Mutations in a minibinder against a DUF3168 domain-containing protein

The target is a DUF3168 domain-containing protein from an Alphaproteobacteria bacterium.

Target sequence: MSADSAWDVQTAIYSRLSGTSALTALLAAGAAGVCDHVPEGMAFPYVVLSTLQAQPGDTQQTHGYDITLSIASYSRGEGMKELRGIMAAIYDTLHDASFSVPNQTLILCRQLSSETQLEQDGVTRAGLQRFRIITEPV

Starting sequence of the 74-residue binder: SYMQSIIEDIPPDEVLSEDTKNRIIGFFLRQGLTKEETKEFIREIKELMKERDYPKEMRDFLERVIRELEEKLQ

The two are predicted to dock like this:
């Protein structure tokens, strides 16, 4: 499908994550720490949403959209506790969740994978969570 | 098939909410499948259930999906 479908999903996910105190209380900038692009100078920890290319589910026969959304969390806290807490809050907020998506009916939102790594600077830890979201037009 | 891929992506030991189960079933039923495509999807689900060791919760869900699809063939 079009970029409009991915945008609607990203908008809904952004609104849900930035409105969830269980997550935003863990971020240095609170709700402002949930971002749709890699920010300059954002205080750690923070979260960045990006959307993999959306496609119609089985095109003209399925009436649905199938979107993979990547969410990256960045932490410079001691050890993994801060990062894992953020990733758990994201999971709890989105996995098997029911929420409104503009112009769409949510069918499924599920975490496909999660992983962590130490970034190239040797001090930043990143968590990457991928979600599969399936929607239908209203 | 696409719908098979949705089922394959769910871990066998996953516990889905009833709302999610209902949304998935409704989504499958609304796909506009022909009778032959519906029969093929049913066969695909049965093959997955033979190939995988599904715990009771997921097995019950998949059997419900099959029943709903079979009713559509009527």
């Amino acid at each position: 499908m079009s970029a409009d479908s991915a945008w609607d999903v990203q908008t809904a996910i952004y609104s849900r994550l930035s409105g969830t105190s269980a997550l935003t209380a863990l971020l240095a900038a609170g709700a402002a720490g949930v971002c749709d692009h890699v920010p300059e100078g954002m205080a750690f920890p923070y979260v960045v949403l990006s959307t993999l290319q959306a496609q119609p589910g089985d095109t003209q026969q399925t009436h649905g959209y199938d979107i993979t959304l990547s969410i990256a969390s960045y932490s410079r806290g001691e050890g993994m506790k801060e990062l894992r807490g953020i990733m758990a809050a994201i999971y709890d907020t989105l996995h098997d969740a029911s929420f409104s998506v503009p112009n769409q009916t949510l069918i499924l939102c599920r975490q496909l994978s999660s992983e962590t790594q130490l970034e190239q600077d040797g001090v930043t830890r990143a968590g990457l969570q991928r979600f599969r979201i399936i929607t239908e037009p209203v | 098939s696409y719908m098979q891929s949705i089922i394959e992506d769910i871990p066998p030991d996953e516990v889905l909410s009833e709302d999610t189960k209902n949304r998935i079933i409704g989504f499958f039923l609304r796909q506009g499948l022909t009778k032959e495509e519906t029969k093929e999807f049913i066969r695909e689900i049965k093959e997955l259930m033979k190939e995988r060791d599904y715990p009771k919760e997921m097995r019950d869900f998949l059997e419900r999906v099959i029943r709903e699809l079979e009713e559509k063939l009527q």

Every structure and every effect on binding described here is a computed prediction, and none has been measured.

The first design makes the mutation E14T in the starting binder, which serves as the parent. The binder's loop residue Glu14 forms a hydrogen bond with the target's His95 and a salt bridge with its Arg110. In complex with the target, the variant is predicted to lose a great deal of affinity. The model can no longer place the binder reliably, so no new contacts can be assigned. Threonine is short and uncharged, and probably cannot replace a carboxylate that reaches both partners.

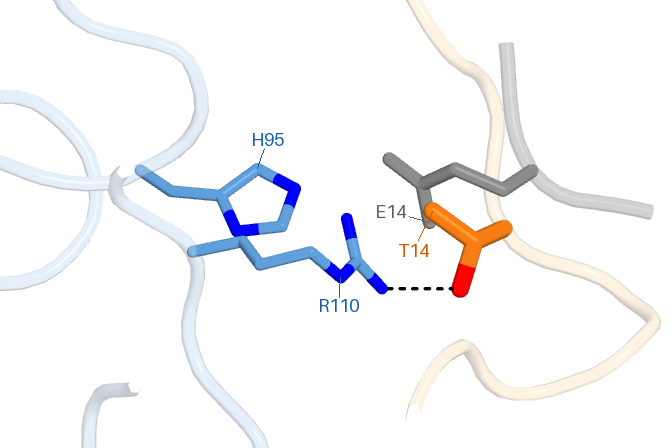
E14T beside the target's His95 and Arg110, with the old side chain in gray, the new one in orange and target residues in blue. Dashes in these pictures mark polar contacts in a single prediction; a bond that most other predictions lack is treated as absent in the text.

R30D alters the binder's second helix, where Arg30 forms a salt bridge with the target's Glu136. The variant is expected to leave the binder less able to bind. Asp30 still touches Glu136, but now sets one negative charge beside another, and the binder's Ser17 and Arg23 lose some of their hydrogen bonds to the target. Exchanging attraction for repulsion is the likely cause, and the parent is retained.

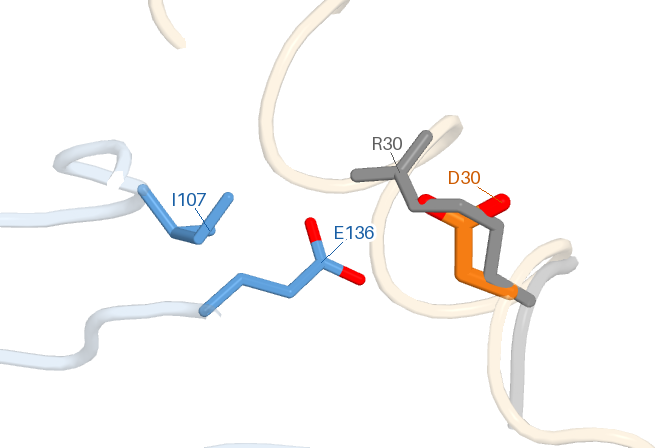
R30D with the target's Ile107 and Glu136.

D9A lies in the binder's first helix. Asp9 makes a salt bridge with the target's Arg132 and, through its backbone, a hydrogen bond to Arg110. In this variant the predicted interaction is greatly weakened. No dependable bound arrangement emerges, and the mutation is dropped. Alanine keeps the backbone but has no charge, which suggests that an acid facing the target's arginines matters here.

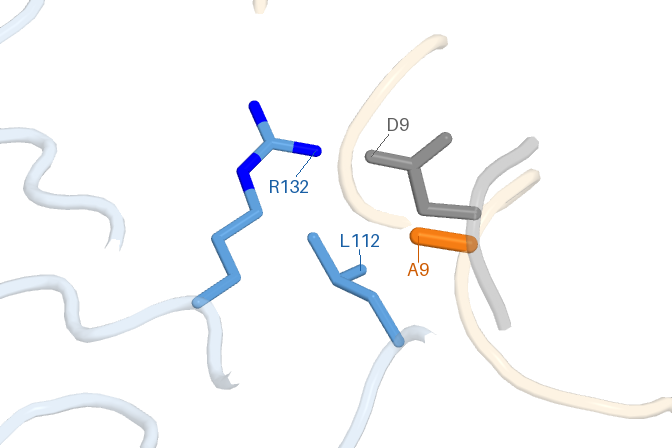
D9A with the target's Leu112 and Arg132.

R30E returns to the binder arginine that pairs with the target's Glu136. Taken on its own, it appears in the model to disfavor binding strongly. The placement of the binder becomes too uncertain to show contacts, and the parent stands. Both acids tried at position 30 fare poorly, consistent with repulsion from Glu136, although nothing shows why the longer one costs more.

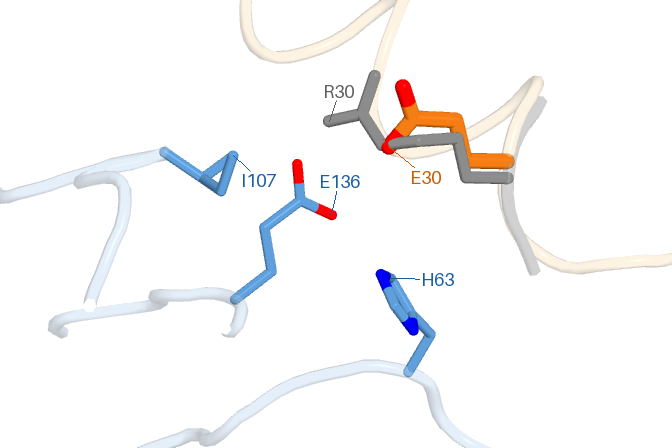
R30E with the target's His63, Ile107 and Glu136.

The next design combines D9E, N22D and E37Q. Asp9 engages the target's Arg110 and Arg132, while Asn22 in the second helix and Glu37 in the third have no lasting contact with the target. For the complex, the combination is predicted to be roughly affinity-neutral. Glu9 keeps the salt bridge to Arg132 and lies against Leu112, the other new residues stay out of the interface, and the binder's Phe27 loses touch with the target's Gly64. Keeping the charge may be why glutamate is tolerated where alanine is not. These mutations are not carried forward.

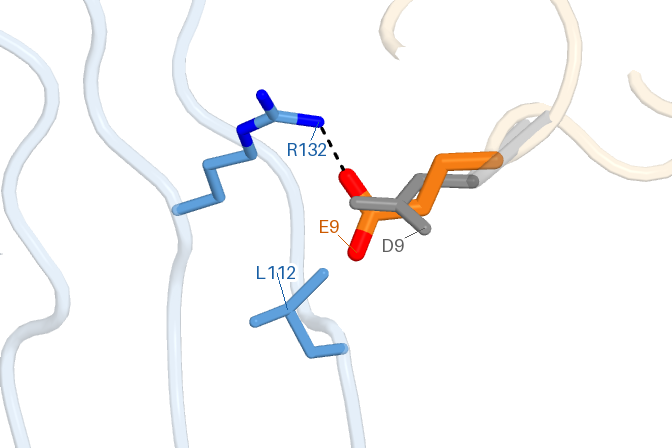
D9E with the target's Leu112 and Arg132.

D9E is then paired with R23N. Alongside the contacts of Asp9 with the target's arginines, Arg23 in the binder's second helix hydrogen-bonds to the target's Ser98 and to the backbone of Leu106 and Ile107, and rests against Ile107. The pair is expected to leave the binder better able to bind, and this design becomes the parent. Glu9 now forms its salt bridge with Arg110 and touches Leu112. Asn23 keeps the bond to the Leu106 backbone and the contact with Ile107. A compact amide seems sufficient for this exposed backbone, but the gain cannot be assigned to either mutation alone.

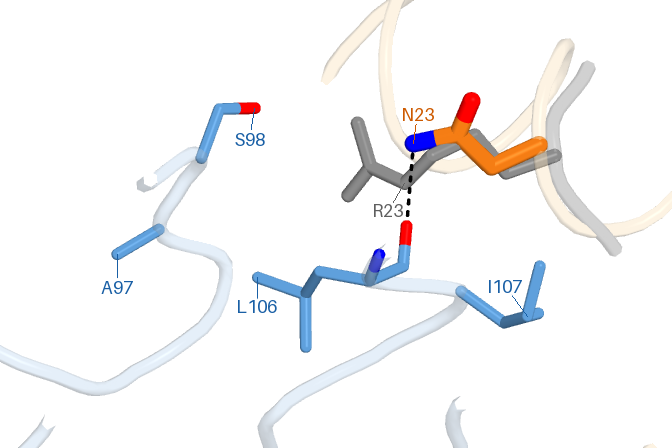
R23N with the target's Ala97, Ser98, Leu106 and Ile107.

F27H changes a ring in the binder's second helix that lies against the target's Gly64, Ile107, Ile134 and Glu136. In this variant the modelled interaction is strengthened, and it becomes the parent. His27 still meets Ile107, Ile134 and Glu136, and adds a hydrogen bond to Glu136. A polar ring may suit this border between hydrophobic and acidic surface. Other changes complicate that reading. The binder's Ser5 gains a hydrogen bond to Arg132 and Asn23 one to the Ile107 backbone, while Tyr2 and Ser17 lose theirs to Asp66 and Asp96, and Glu14 approaches the like-charged Asp96.

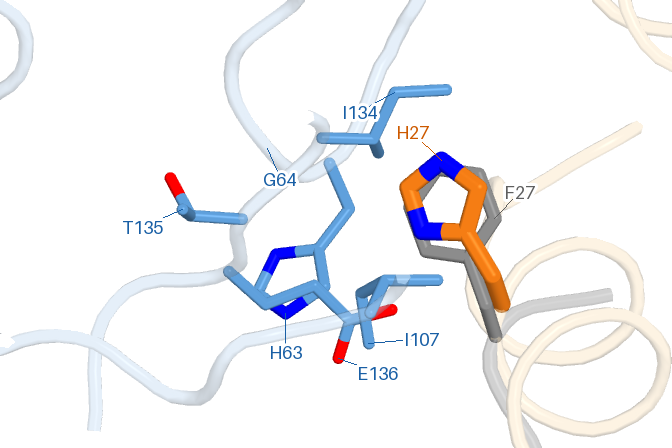
F27H with the target's His63, Gly64, Ile107, Ile134, Thr135 and Glu136.

The following design carries I24L, H27F and P55V. Ile24 in the second helix touches the target's Leu108, His27 makes the contacts just described, and Pro55 sits in a loop with no stable target contact. Taken together, the mutations appear in the model to favor binding, and all pass into the new parent. Leu24 stays against Leu108, Phe27 covers Ile107 and Ile134 without bonding to Glu136, and Val55 remains out of contact. The changes to the binder's Ser5, Glu14 and Asn23 are undone, Tyr2 and the Ser17 backbone recover their hydrogen bonds, and Ile10 settles against the target's Arg110. Leucine may seat the helix better, but no mutation is isolated, so this does not show that phenylalanine outperforms histidine.

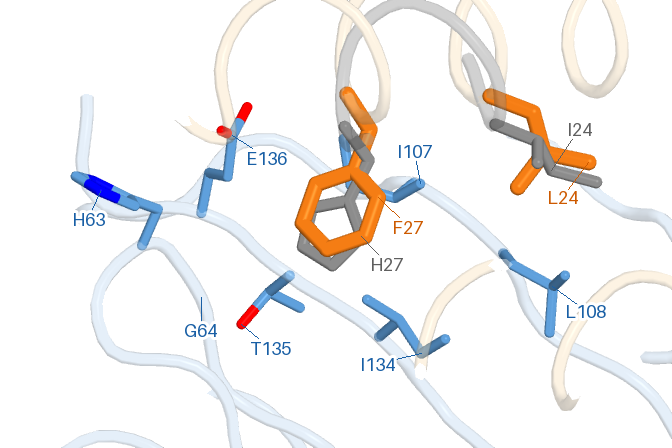
H27F and I24L with the target's His63, Gly64, Ile107, Leu108, Ile134, Thr135 and Glu136.

N23R is next combined with E57N. Asn23 bonds to the target's Leu106 backbone and touches Ile107, whereas Glu57 in the fourth helix has no regular partner on the target. In the complex, the variant is predicted to be about affinity-neutral, and the parent is kept. Arg23 retains those contacts and adds hydrogen bonds to Ser98 and the backbone of Ala97 and Ile107. Asn57 stays clear, and the binder's Asp19 no longer presses against Ser98. The extra bonds may be offset by the cost of ordering and desolvating a long, charged side chain.

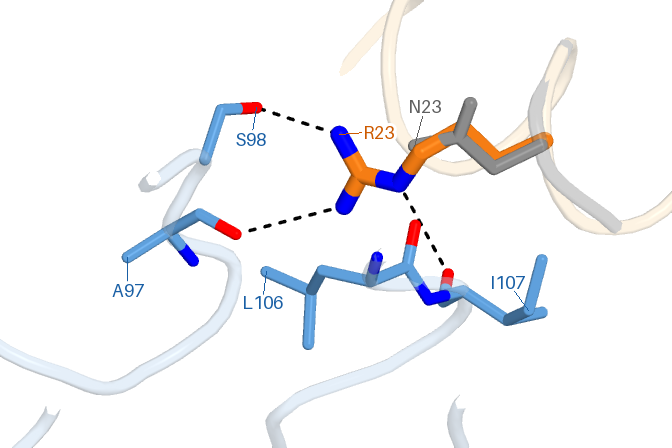
N23R with the target's Ala97, Ser98, Leu106 and Ile107.

T38I replaces a threonine in the binder's third helix that has no persistent contact with the target. The variant is expected to leave the binder about as able to bind as before. Ile38 also lies outside the interface, which probably explains the indifference, and it is not adopted.

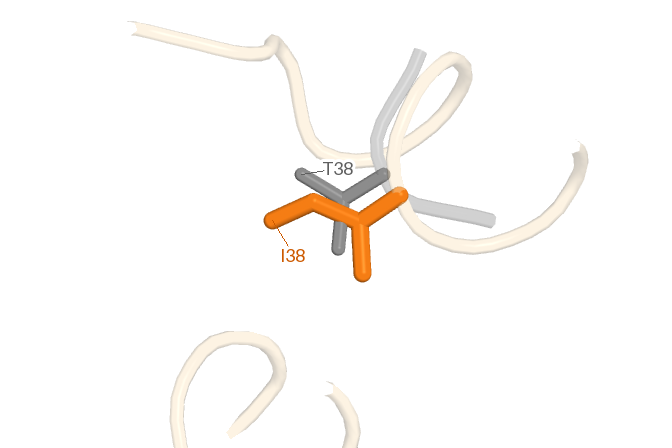
T38I, with no target residue near enough to be drawn.

M3L and N22D alter Met3 in the first helix and Asn22 in the second, neither of which consistently touches the target. In this variant the predicted interaction is essentially preserved. Leu3 and Asp22 gain no contacts, so even an added charge seems tolerated at a position that does not engage the target. The parent is unchanged.

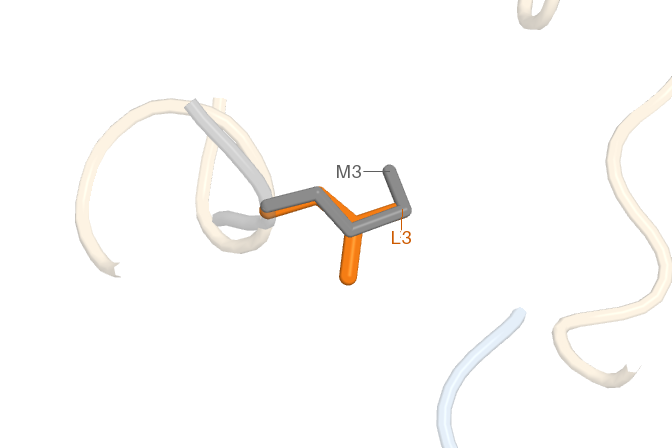
M3L, with no target residue close enough to be shown.

Another design joins Y2D, N23T and L24I. Tyr2 in the first helix rests against the target's Asp66 and hydrogen-bonds to it, Asn23 engages Leu106 and Ile107, and Leu24 touches Leu108. Taken together, they appear in the model to disfavor binding strongly. No trustworthy complex is obtained, and the design is set aside. Asp2 could be repelled by Asp66, and Thr23 may be too short to reach the Leu106 backbone. Isoleucine at position 24 is compatible with the earlier complexes, but the three effects cannot be separated.

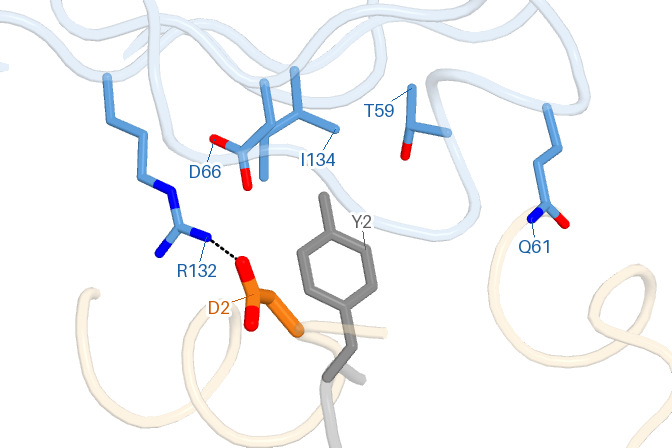
Y2D with the target's Thr59, Gln61, Asp66, Arg132 and Ile134.

E14D, S17G and D19E alter the binder's first loop and the start of its second helix. Glu14 engages the target's His95 and Arg110, Ser17 bonds to Asp96 through both side chain and backbone, and Asp19 lies against Ser98 and bonds to it. For the complex, the combination is predicted to be affinity-reducing, so the parent remains. Asp14 keeps the salt bridge but loses His95, Gly17 keeps only the backbone bond, and Glu19 keeps only its hydrogen bond to Ser98. The binder's Leu16 replaces Ile10 against Arg110. Lost hydrogen bonds and a more flexible loop are plausible causes, though no one mutation can be blamed.

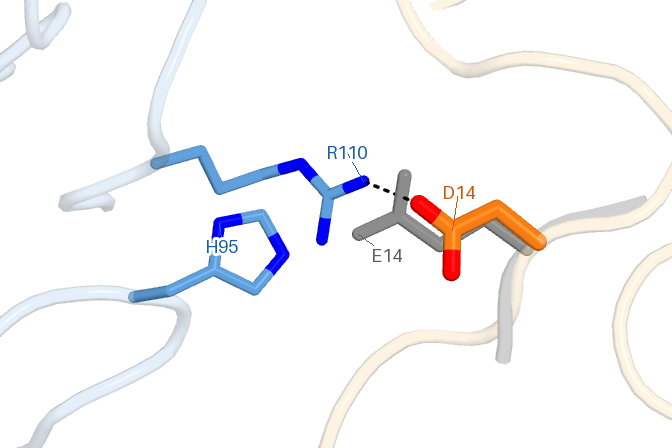
E14D with the target's His95 and Arg110.

M3L, N23R and T38I are then tried together. Of the old residues, only Asn23 holds the target, at Leu106 and Ile107. The variant is expected to leave the binder roughly as able to bind as the parent, which is retained. Arg23 again adds bonds to Ser98 and the backbone of Ala97 and Ile107, Asp19 again loses its close fit with Ser98, and Leu3 and Ile38 stay outside the interface. Arginine and asparagine thus seem about equally suitable in this background.

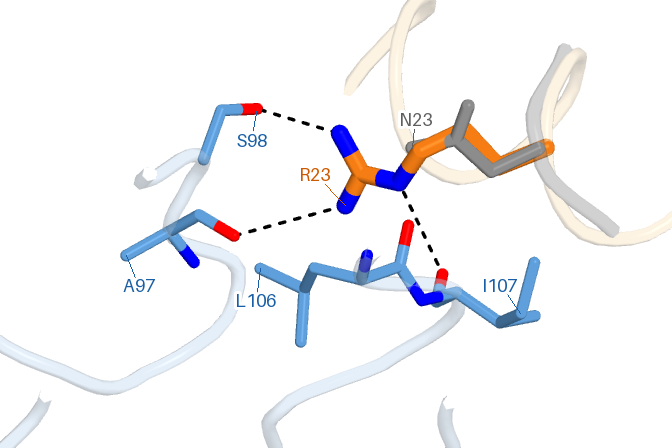
N23R beside the target's Ala97, Ser98, Leu106 and Ile107.

N23V removes the binder amide that bonds to the target's Leu106 backbone and touches Ile107. In this variant the modelled interaction is greatly weakened, and the parent stands. Val23 still meets Ile107 but cannot make the hydrogen bond, and Asp19 loses its packing against Ser98. Since arginine and asparagine both reach the Leu106 backbone, that bond probably matters, and hydrophobic contact alone does not seem to replace it.

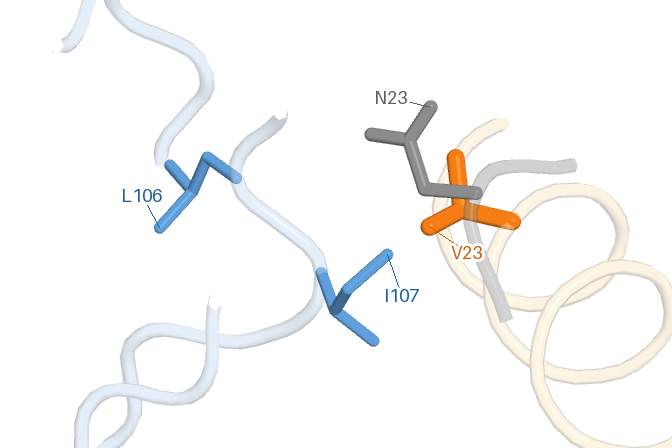
N23V with the target's Leu106 and Ile107.

E8H changes Glu8 in the binder's first helix, which has no steady partner on the target. Taken on its own, it appears in the model to be about binding-neutral. His8 makes no lasting contact either, and is not kept. The contrast with position 9 suggests that an acid on this helix matters when it engages the target's arginines.

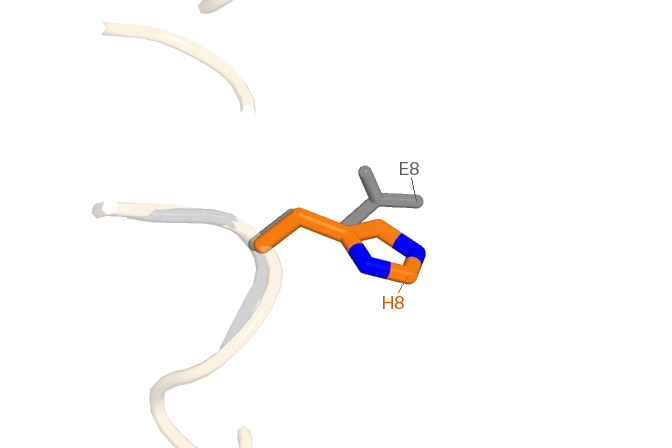
E8H, with no target residue within drawing range.

The best design overall carries D9E, R23N, I24L and P55V, with Phe27 restored. It is predicted to bind far better than the starting binder, and its interface is modelled with confidence.

Final sequence: SYMQSIIEEIPPDEVLSEDTKNNLIGFFLRQGLTKEETKEFIREIKELMKERDYVKEMRDFLERVIRELEEKLQ

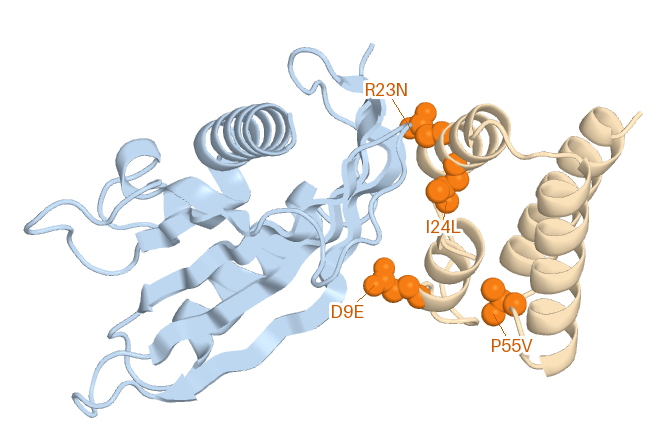
The final complex, with the target in pale blue, the binder in pale orange and the side chains that differ from the start as orange spheres.

For this target, the predictions favor charge matching around a hydrophobic strand surface. The binder needs an acid at position 9, facing the target's Arg132 and Arg110, and glutamate at 14 to reach both Arg110 and His95. Arginine at 30 complements Glu136. Position 23 calls for a hydrogen-bond donor long enough to reach the Leu106 backbone, either asparagine or arginine. Position 27 accepts a phenylalanine or histidine ring over Ile107 and Ile134, with Leu24 against the target's Leu108, Ile6 against Ile134 and Ile10 against Arg110. Polar contacts complete the site: the binder's Tyr2 with Asp66, Ser17 and Thr20 with Asp96, and Asp19 with Ser98.

The predictions argue against an acid at 30, alanine at 9, threonine at 14 and valine at 23. Less certainly, because these mutations occur only in combinations, they discourage aspartate at 2, threonine at 23 and shorter side chains at 14 and 17. The substitutions tried outside the interface, at positions 3, 8, 22, 37, 38 and 57, bring no evident gain in predicted binding.